The surface this binder covered was a largely helical stretch of a DUF222 domain-containing protein from a Pseudonocardiales bacterium. Alanines, valines and leucines made part of it hydrophobic, while serines and several arginines supplied polar groups.

Target sequence: MIPEGLAEVAPGPELARALAGIELSLLSGYDCVEVLKAQYRQVNHERARLMATMVEAGLCGVGPADDELRRMAVPDEFSADEVRAALVLTRRAADAQFWLAHDLLTRLPAVHAAMDAGVLDEPRSQSGLLSCVRRRPAGCAGGCLRGRPG

The starting design, a 93-residue minibinder: GGLGKVKVKVKMKAPSEDAAFFLFAFLMSQVAEPPDEDEEDMEEFYDDLEDQYKENAEYTEDGELIINMEVSEDDKKIIEKLAKFINEFYNPQ

This is the structural model for those sequences.
């Protein structure tokens, strides 16, 4: 049996709690599909939060030695290494995940918010970011929006 | 072909014209096949987006992105759903 109004529960602790109380093997086929959709919304929410956490970790992880931790305004060449070390990823994977997260949060915050609300998944958000690859003014010295797809 | 195309017109708040262009490009990515990783295909895709924006979109003095174009019925649903969310994000009640 699934809780009434499951489709209307916003992702987060309340939805996670509701999903955790469901015994999948006892569901009808119709109820399984409803639970599948709700679980997917929760996954999308958690990925959005993970992205925000990755960016924060990268911005806070490059202070001077142990007498000061300072949040940077923008990432540097070492910011993805904090993610690499923390999650035990390859350099390529850490770069891809960190810069995707950073670009979504800075250039397409509405898209990140849609993921956080459970409305979009990461593949669709990444596809959207690739479509926003920078058309910089003539003479611009750098690609401020150079993303590396994942 | 154009068979099965319908008109879509949506409005959404955007904080700047740069943001409006990025939101337009994002919406087009949701209804078009993404380019291969081939650099040449990607360049043509990006050049076409600027032309599509000029043809199908407008950023008003009131801070609204307006999109008016022909798409499939399924694509219209996707665009309308996402435009509504984007508008609520930038214009909370």
């Amino acid at each position: 049996m699934i809780p009434e109004g499951l489709a209307e529960v916003a992702p987060g602790p309340e939805l996670a709690r509701a999903l955790a109380g469901i015994e999948l093997s006892l569901l009808s086929g119709y109820d399984c599909v409803e639970v599948l959709k709700a679980q997917y919304r929760q996954v999308n929410h958690e990925r959005a939060r993970l992205m925000a956490t990755m960016v924060e970790a990268g911005l806070c992880g490059v202070g001077p030695a142990d007498d000061e931790l300072r949040r940077m305004a923008v990432p540097d060449e070492f910011s993805a290494d904090e993610v690499r070390a923390a999650l035990v990823l390859t350099r390529r994977a850490a770069d891809a995940q960190f810069w995707l997260a950073h670009d979504l949060l800075t250039r397409l915050p509405a898209v990140h918010a849609a993921m956080d609300a459970g409305v979009l998944d990461e593949p669709r958000s990444q596809s959207g970011l690739l479509s926003c690859v920078r058309r910089r003014p003539a003479g611009c010295a750098g690609g401020c929006l150079r993303g590396r797809p994942g | 072909g154009g068979l099965g195309k319908v008109k879509v017109k949506v409005k959404m708040k955007a904080p700047s014209e740069d943001a409006a262009f990025f939101l337009f490009a994002f919406l087009m990515s949701q209804v078009a096949e993404p380019p291969d990783e081939d650099e040449e295909d990607m360049e043509e895709f990006y050049d076409d987006l600027e032309d599509q924006y000029k043809e199908n979109a407008e950023y008003t003095e009131d801070g609204e992105l307006i999109i008016n174009m022909e798409v499939s019925e399924d694509d219209k649903k996707i665009i309308e759903k996402l435009a509504k969310f984007i508008n609520e994000f930038y214009n909370p009640q």

Every structure and outcome here was computed, and none was tested in the lab. Residues numbered above 100 belong to the target, and all others to the binder.

At the start, the binder's first helix set F22 against R107 and C132, and F26 against V111, L120 and G128, while Q30 hydrogen-bonded to the backbone of R124. On the second helix, Y46 touched S131 and R135, and E43 and E50 formed salt bridges with R135. The third helix laid L82, F85, F89 and Y90 across the hydrophobic patch between P109 and L120.

The first trial, F22Y+F45W+F89L, decreased predicted affinity. The variant could not be placed reliably on the target, so its contacts were unknown. It added a hydroxyl to the ring beside R107 and C132, enlarged a second-helix residue that had no stable contact, and removed the ring covering P109, A110 and A113. Any of these could have been responsible.

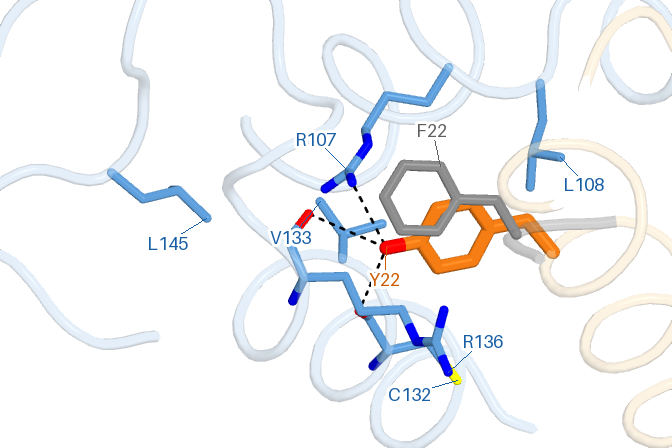
F22Y near R107 and C132, with the old side chain in gray, the new one in orange and target residues in blue. Each close-up shows one of several predicted models, with close polar atoms joined by dashes; a bond that most other predictions lack is treated as absent in the text.

With F22N+E50D, predicted affinity increased greatly, and this variant became the current lead. The smaller, polar N22 touched L108 and C132, while D50 lost the glutamate's salt bridge to R135. The binder shifted, bringing F26 against L108 and letting S29 touch S127 and hydrogen-bond to the G128 backbone. Removing a bulky ring may have let the first helix settle better, although neither substitution was tested alone.

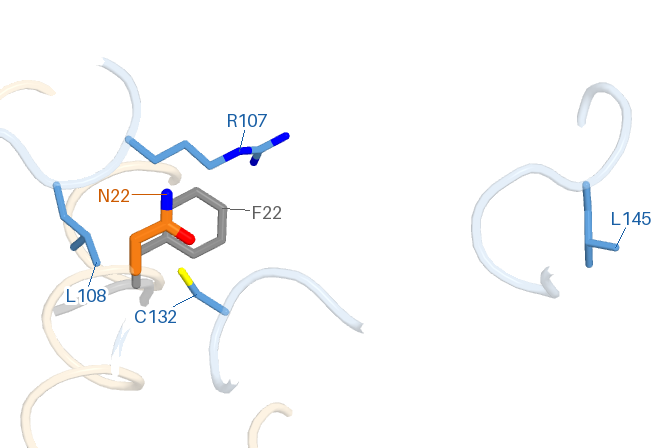
F22N beside target residues R107, L108 and C132.

Y46F+I67F left predicted affinity about the same and was not kept. On the second helix, Y46 had touched only S131 in the current lead, whereas F46 also reached L130 and R134. Position 67, on a strand, had no lasting contact with the target in either form. Q30 and the third helix gained contacts too, but the broader interface brought no clear benefit.

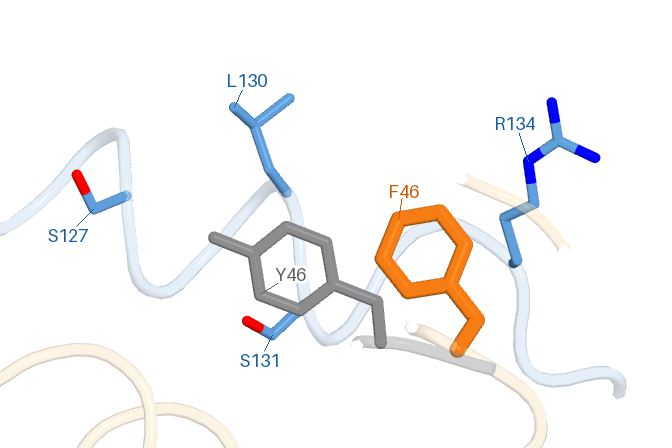
Y46F with the target's L130, S131 and R134.

Q30E+F85I decreased predicted affinity. Glutamate might have seemed a natural partner for R124, but in the shifted complex E30 touched P123 instead and lost the backbone hydrogen bond, which a charged carboxylate cannot donate. On the third helix, F85 had spanned A113, A114, A117 and V119, while isoleucine reached only V119. Both losses plausibly mattered.

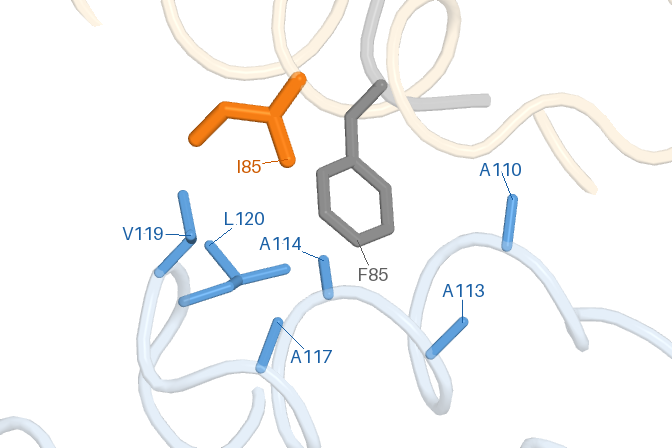
F85I facing A113, A114, A117 and V119 of the target.

After F26W+F85W+F89L, predicted affinity decreased sharply. All three phenylalanines had rested on hydrophobic surface, and no dependable binding arrangement emerged for their replacements. Tryptophan may have been too bulky at 26 or 85, or leucine too small at 89, but there were no reliable contacts to decide the matter.

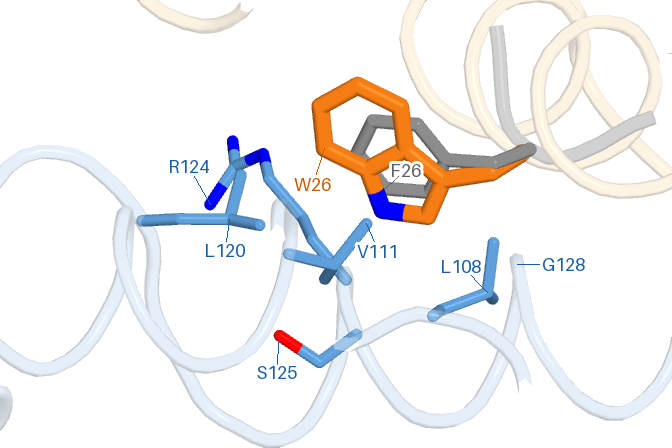
F26W near the target's V111, L120 and G128, with the variant overlaid on the earlier design's pose.

The next trial, F26H+Q30S, produced a large decrease in predicted affinity, again with the binder's placement uncertain. Histidine put a polar ring where F26 had met L108, V111, L120 and G128, a surface poorly suited to satisfying its nitrogens. One helical turn along, serine was probably too short to reproduce the bond from Q30 to R124.

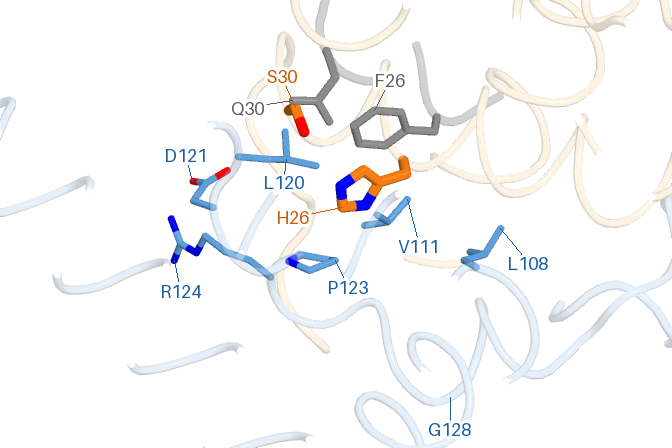
F26H and Q30S among target residues V111, L120, R124 and G128.

Y46W+L49V+F85Y decreased predicted affinity substantially. W46 kept the S131 contact, reached R134 and hydrogen-bonded to the L130 backbone. However, shortening nearby L49 to valine removed its contact with S131, and Y85 held A117 and V119 but lost A113 and A114. The lost packing may have outweighed the new hydrogen bond.

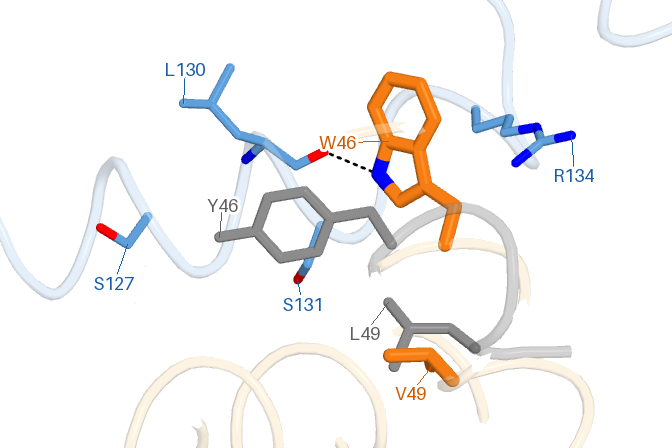
Y46W and L49V alongside the target's L130, S131 and R134.

M42Y+F45Y+Y46F increased predicted affinity, and all three second-helix substitutions entered the current lead. Neither M42 nor F45 had engaged the target consistently. Now Y42 grazed R134, Y45 hydrogen-bonded to S131, and F46 lay against L130 as well as S131. Elsewhere, Q30 gained a hydrogen bond to R124 and P34 met S127, though D47 lost a salt bridge to R134. The new hydroxyl at 45 offered an attractive explanation, since it suited a serine partner, but its effect was not isolated.

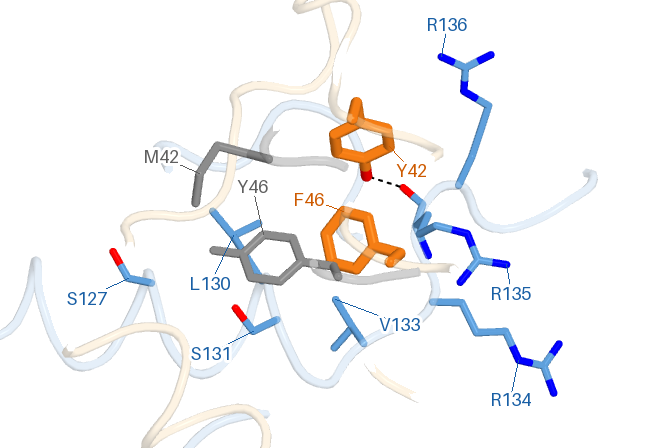
Y46F and M42Y near L130, S131 and R134 on the target.

With F26Y+P34R+I86V, predicted affinity decreased steeply. The binder adopted a different pose, in which Y26 kept L108, V111 and L120 but exchanged G128 for P123 and L129. Loop residue 34 moved from S127 to S125, while position 86 on the third helix still touched A110. An extra hydroxyl at 26 or the loss of proline's rigidity could have driven the rearrangement.

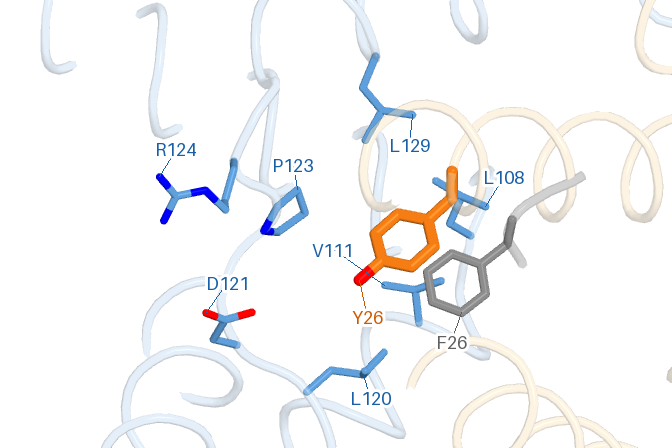
F26Y with target residues L108, V111, L120, P123 and L129.

A25I+Y45V+F85A greatly decreased predicted affinity. On the first helix, I25 added R135 to alanine's contacts with S131 and C132. But V45 lost the hydrogen bond to S131, and A85 reached only A114. The binder also shifted, separating S29 from S127 and G128. Adding bulk at a close approach while removing two rings probably spoiled the fit.

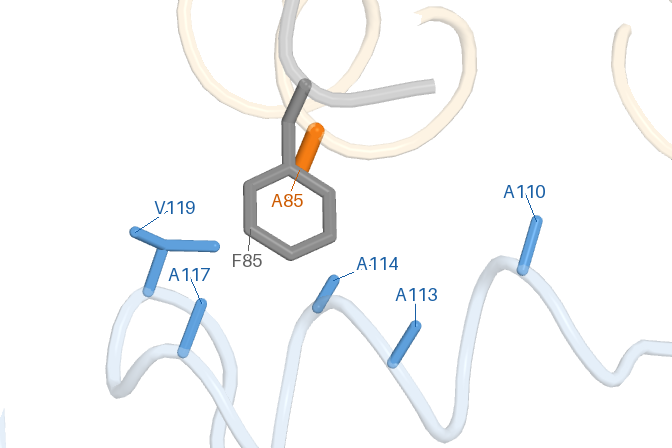
F85A opposite the target's A113, A114 and A117.

A19Q+D50E+I67F brought an increase in predicted affinity and became the current lead. Where A19 had made no stable contact, the longer glutamine reached from the first helix to hydrogen-bond with the R107 backbone, and N22 now bonded to that backbone too. The restored E50 only brushed R134, and F67 stayed out of the interface. P34 also gained L130, and D47 recovered its salt bridge to R134. These added contacts may explain the gain, though no single substitution could be credited.

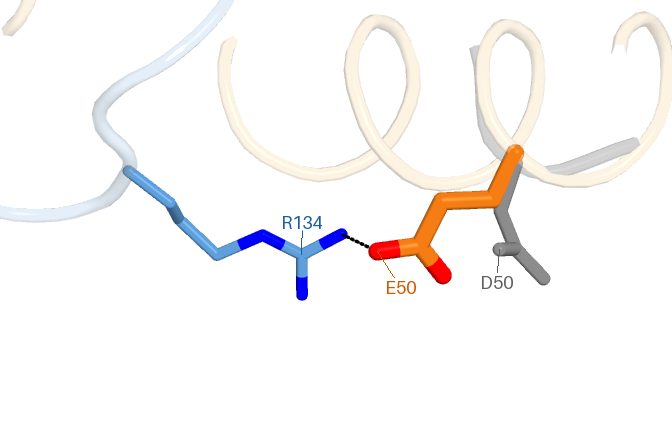
D50E beside target residue R134.

A25G+F85L decreased predicted affinity. Glycine made a backbone hydrogen bond to S131 but gave up alanine's packing against S131 and C132, and it generally makes helices less stable. L85 retained only V119, much as isoleucine had, suggesting that a branched side chain could not cover the alanine patch as a flat ring did. S29 also lost its bond to G128.

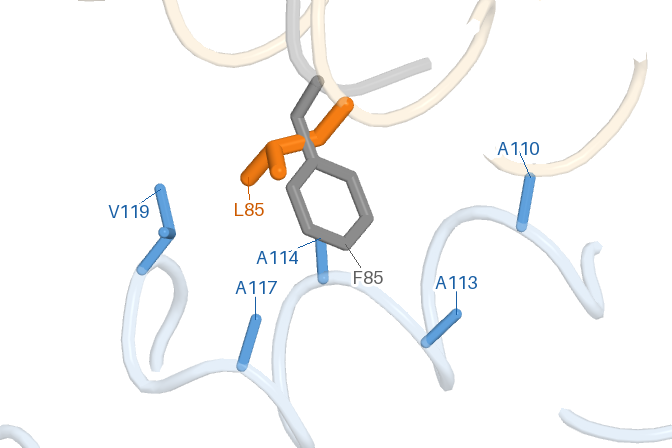
F85L across from A113, A114, A117 and V119 of the target.

For Y42V+Y45S+F89V, the decrease in predicted affinity was large. V42 lost the tyrosine's light contacts with V133 through R136. S45 still had a hydroxyl but no longer engaged S131, presumably for lack of reach. V89 lost P109 and only skimmed A110 and A113. With all three rings gone, the binder shifted, and S29 and P34 lost contacts as well.

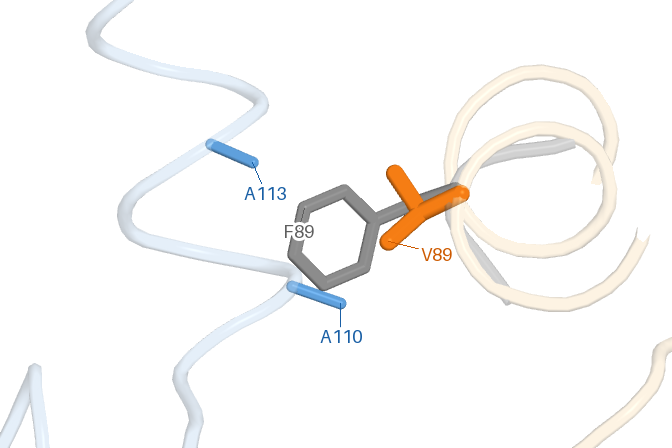
F89V near the target's A110 and A113, with the earlier binder overlaid on the variant's pose.

Q30D+P34L sharply decreased predicted affinity. D30 formed a salt bridge with R124 in place of glutamine's hydrogen bonds, including the one to its backbone. In the loop, L34 kept L130 but lost S127, and the salt bridge from E43 to R134 also disappeared. Pairing opposite charges was apparently not enough to offset these losses.

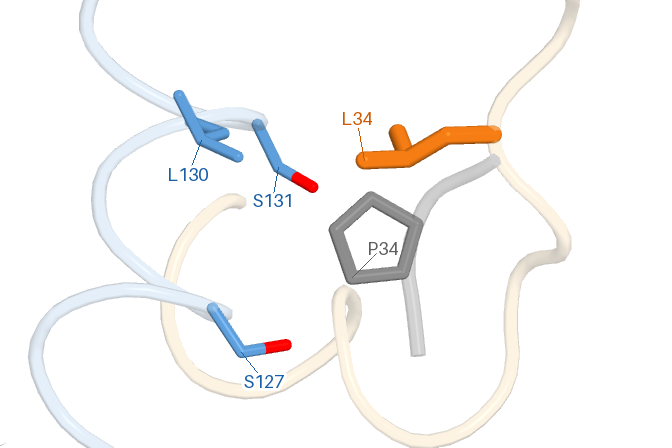
P34L next to target residues S127, L130 and S131.

With F26I+Y45F, predicted affinity decreased. I26 still met V111 and G128 but no longer reached L120. F45, lacking only the tyrosine's hydroxyl, lost both the hydrogen bond and the packing at S131, and L49 lost that serine too. This fitted a useful role for the hydroxyl, although the change at 26 could equally have caused the decline.

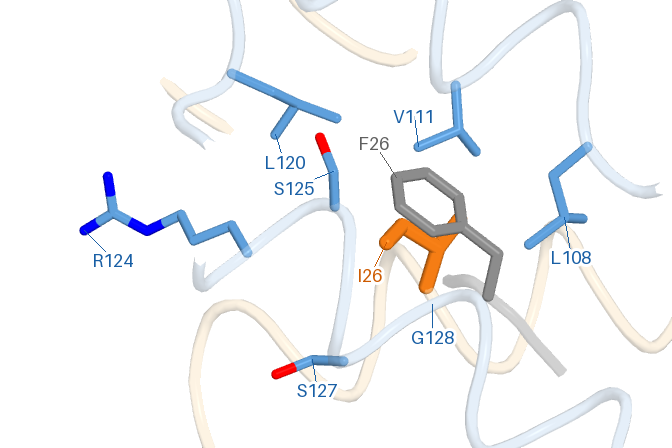
F26I amid the target's V111, L120 and G128.

N22G+Y45M led to a large decrease in predicted affinity. G22 lost the hydrogen bond to the R107 backbone and made only glancing contact with L108 and C132. M45 touched S131 without hydrogen-bonding to it. As the binder shifted, D18 gained a salt bridge to R107, but Q19, A25 and F26 each lost a contact. Small size alone therefore seemed unlikely to be all that position 22 needed.

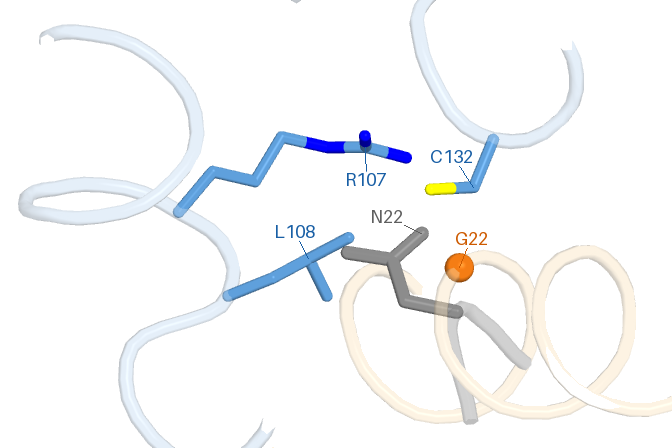
N22G with R107, L108 and C132 of the target.

E37F+F85Y decreased predicted affinity greatly. In the loop, E37 had made no lasting contact, and F37 merely grazed R135. Y85 again kept A117 and V119 while losing A113 and A114. Seeing this in two different variants suggested that a hydroxyl fitted the nonpolar patch poorly, though placing a hydrophobic ring in the loop may also have cost something.

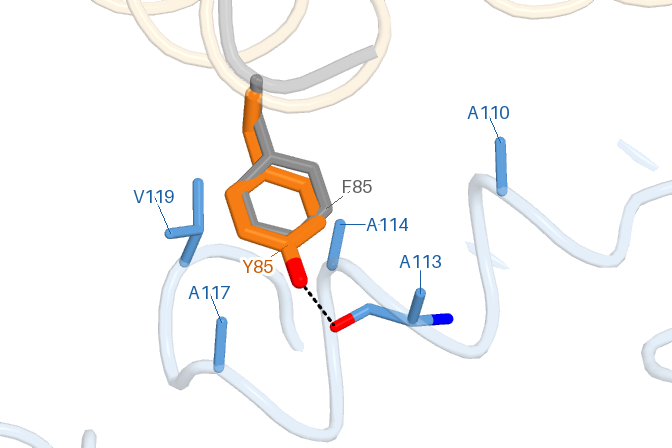
F85Y against target residues A113, A114, A117 and V119.

The best design overall came from the A19Q+D50E+I67F trial, and its predicted affinity was far above that of the start, with a confidently modelled interface. It carried A19Q+F22N+M42Y+F45Y+Y46F+I67F, position 50 having returned to glutamate.

Final sequence: GGLGKVKVKVKMKAPSEDQAFNLFAFLMSQVAEPPDEDEEDYEEYFDDLEDQYKENAEYTEDGELIFNMEVSEDDKKIIEKLAKFINEFYNPQ

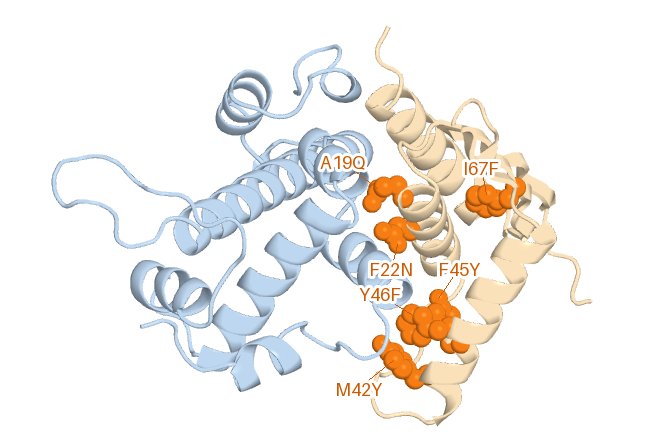
The final complex, with the target in pale blue, the binder in pale orange and side chains that differ from the start as orange spheres.

For this target, the predictions favored plain phenylalanine rings over the hydrophobic surface: F26 on V111, L120 and G128, F85 across A113, A114, A117 and V119, and F89 on P109, A110 and A113. Around them, they favored neutral side chains able to hydrogen-bond with the target's backbone, namely Q19 and N22 at R107, S29 at G128 and Q30 at R124. S131 was best served by a small A25, a leucine at 49 and the long reach of the Y45 hydroxyl. P34 covered S127 and L130, while F46 and the acidic E43 and D47 met R134.

The predictions went against variants that shrank, enlarged or added polarity to the rings at 26 and 85, trimmed F89, put an acid at 30, introduced glycine at 22 or 25, or replaced P34 or Y45. Because substitutions always came in groups, these preferences were best supported where they recurred, above all for phenylalanine at 26 and 85.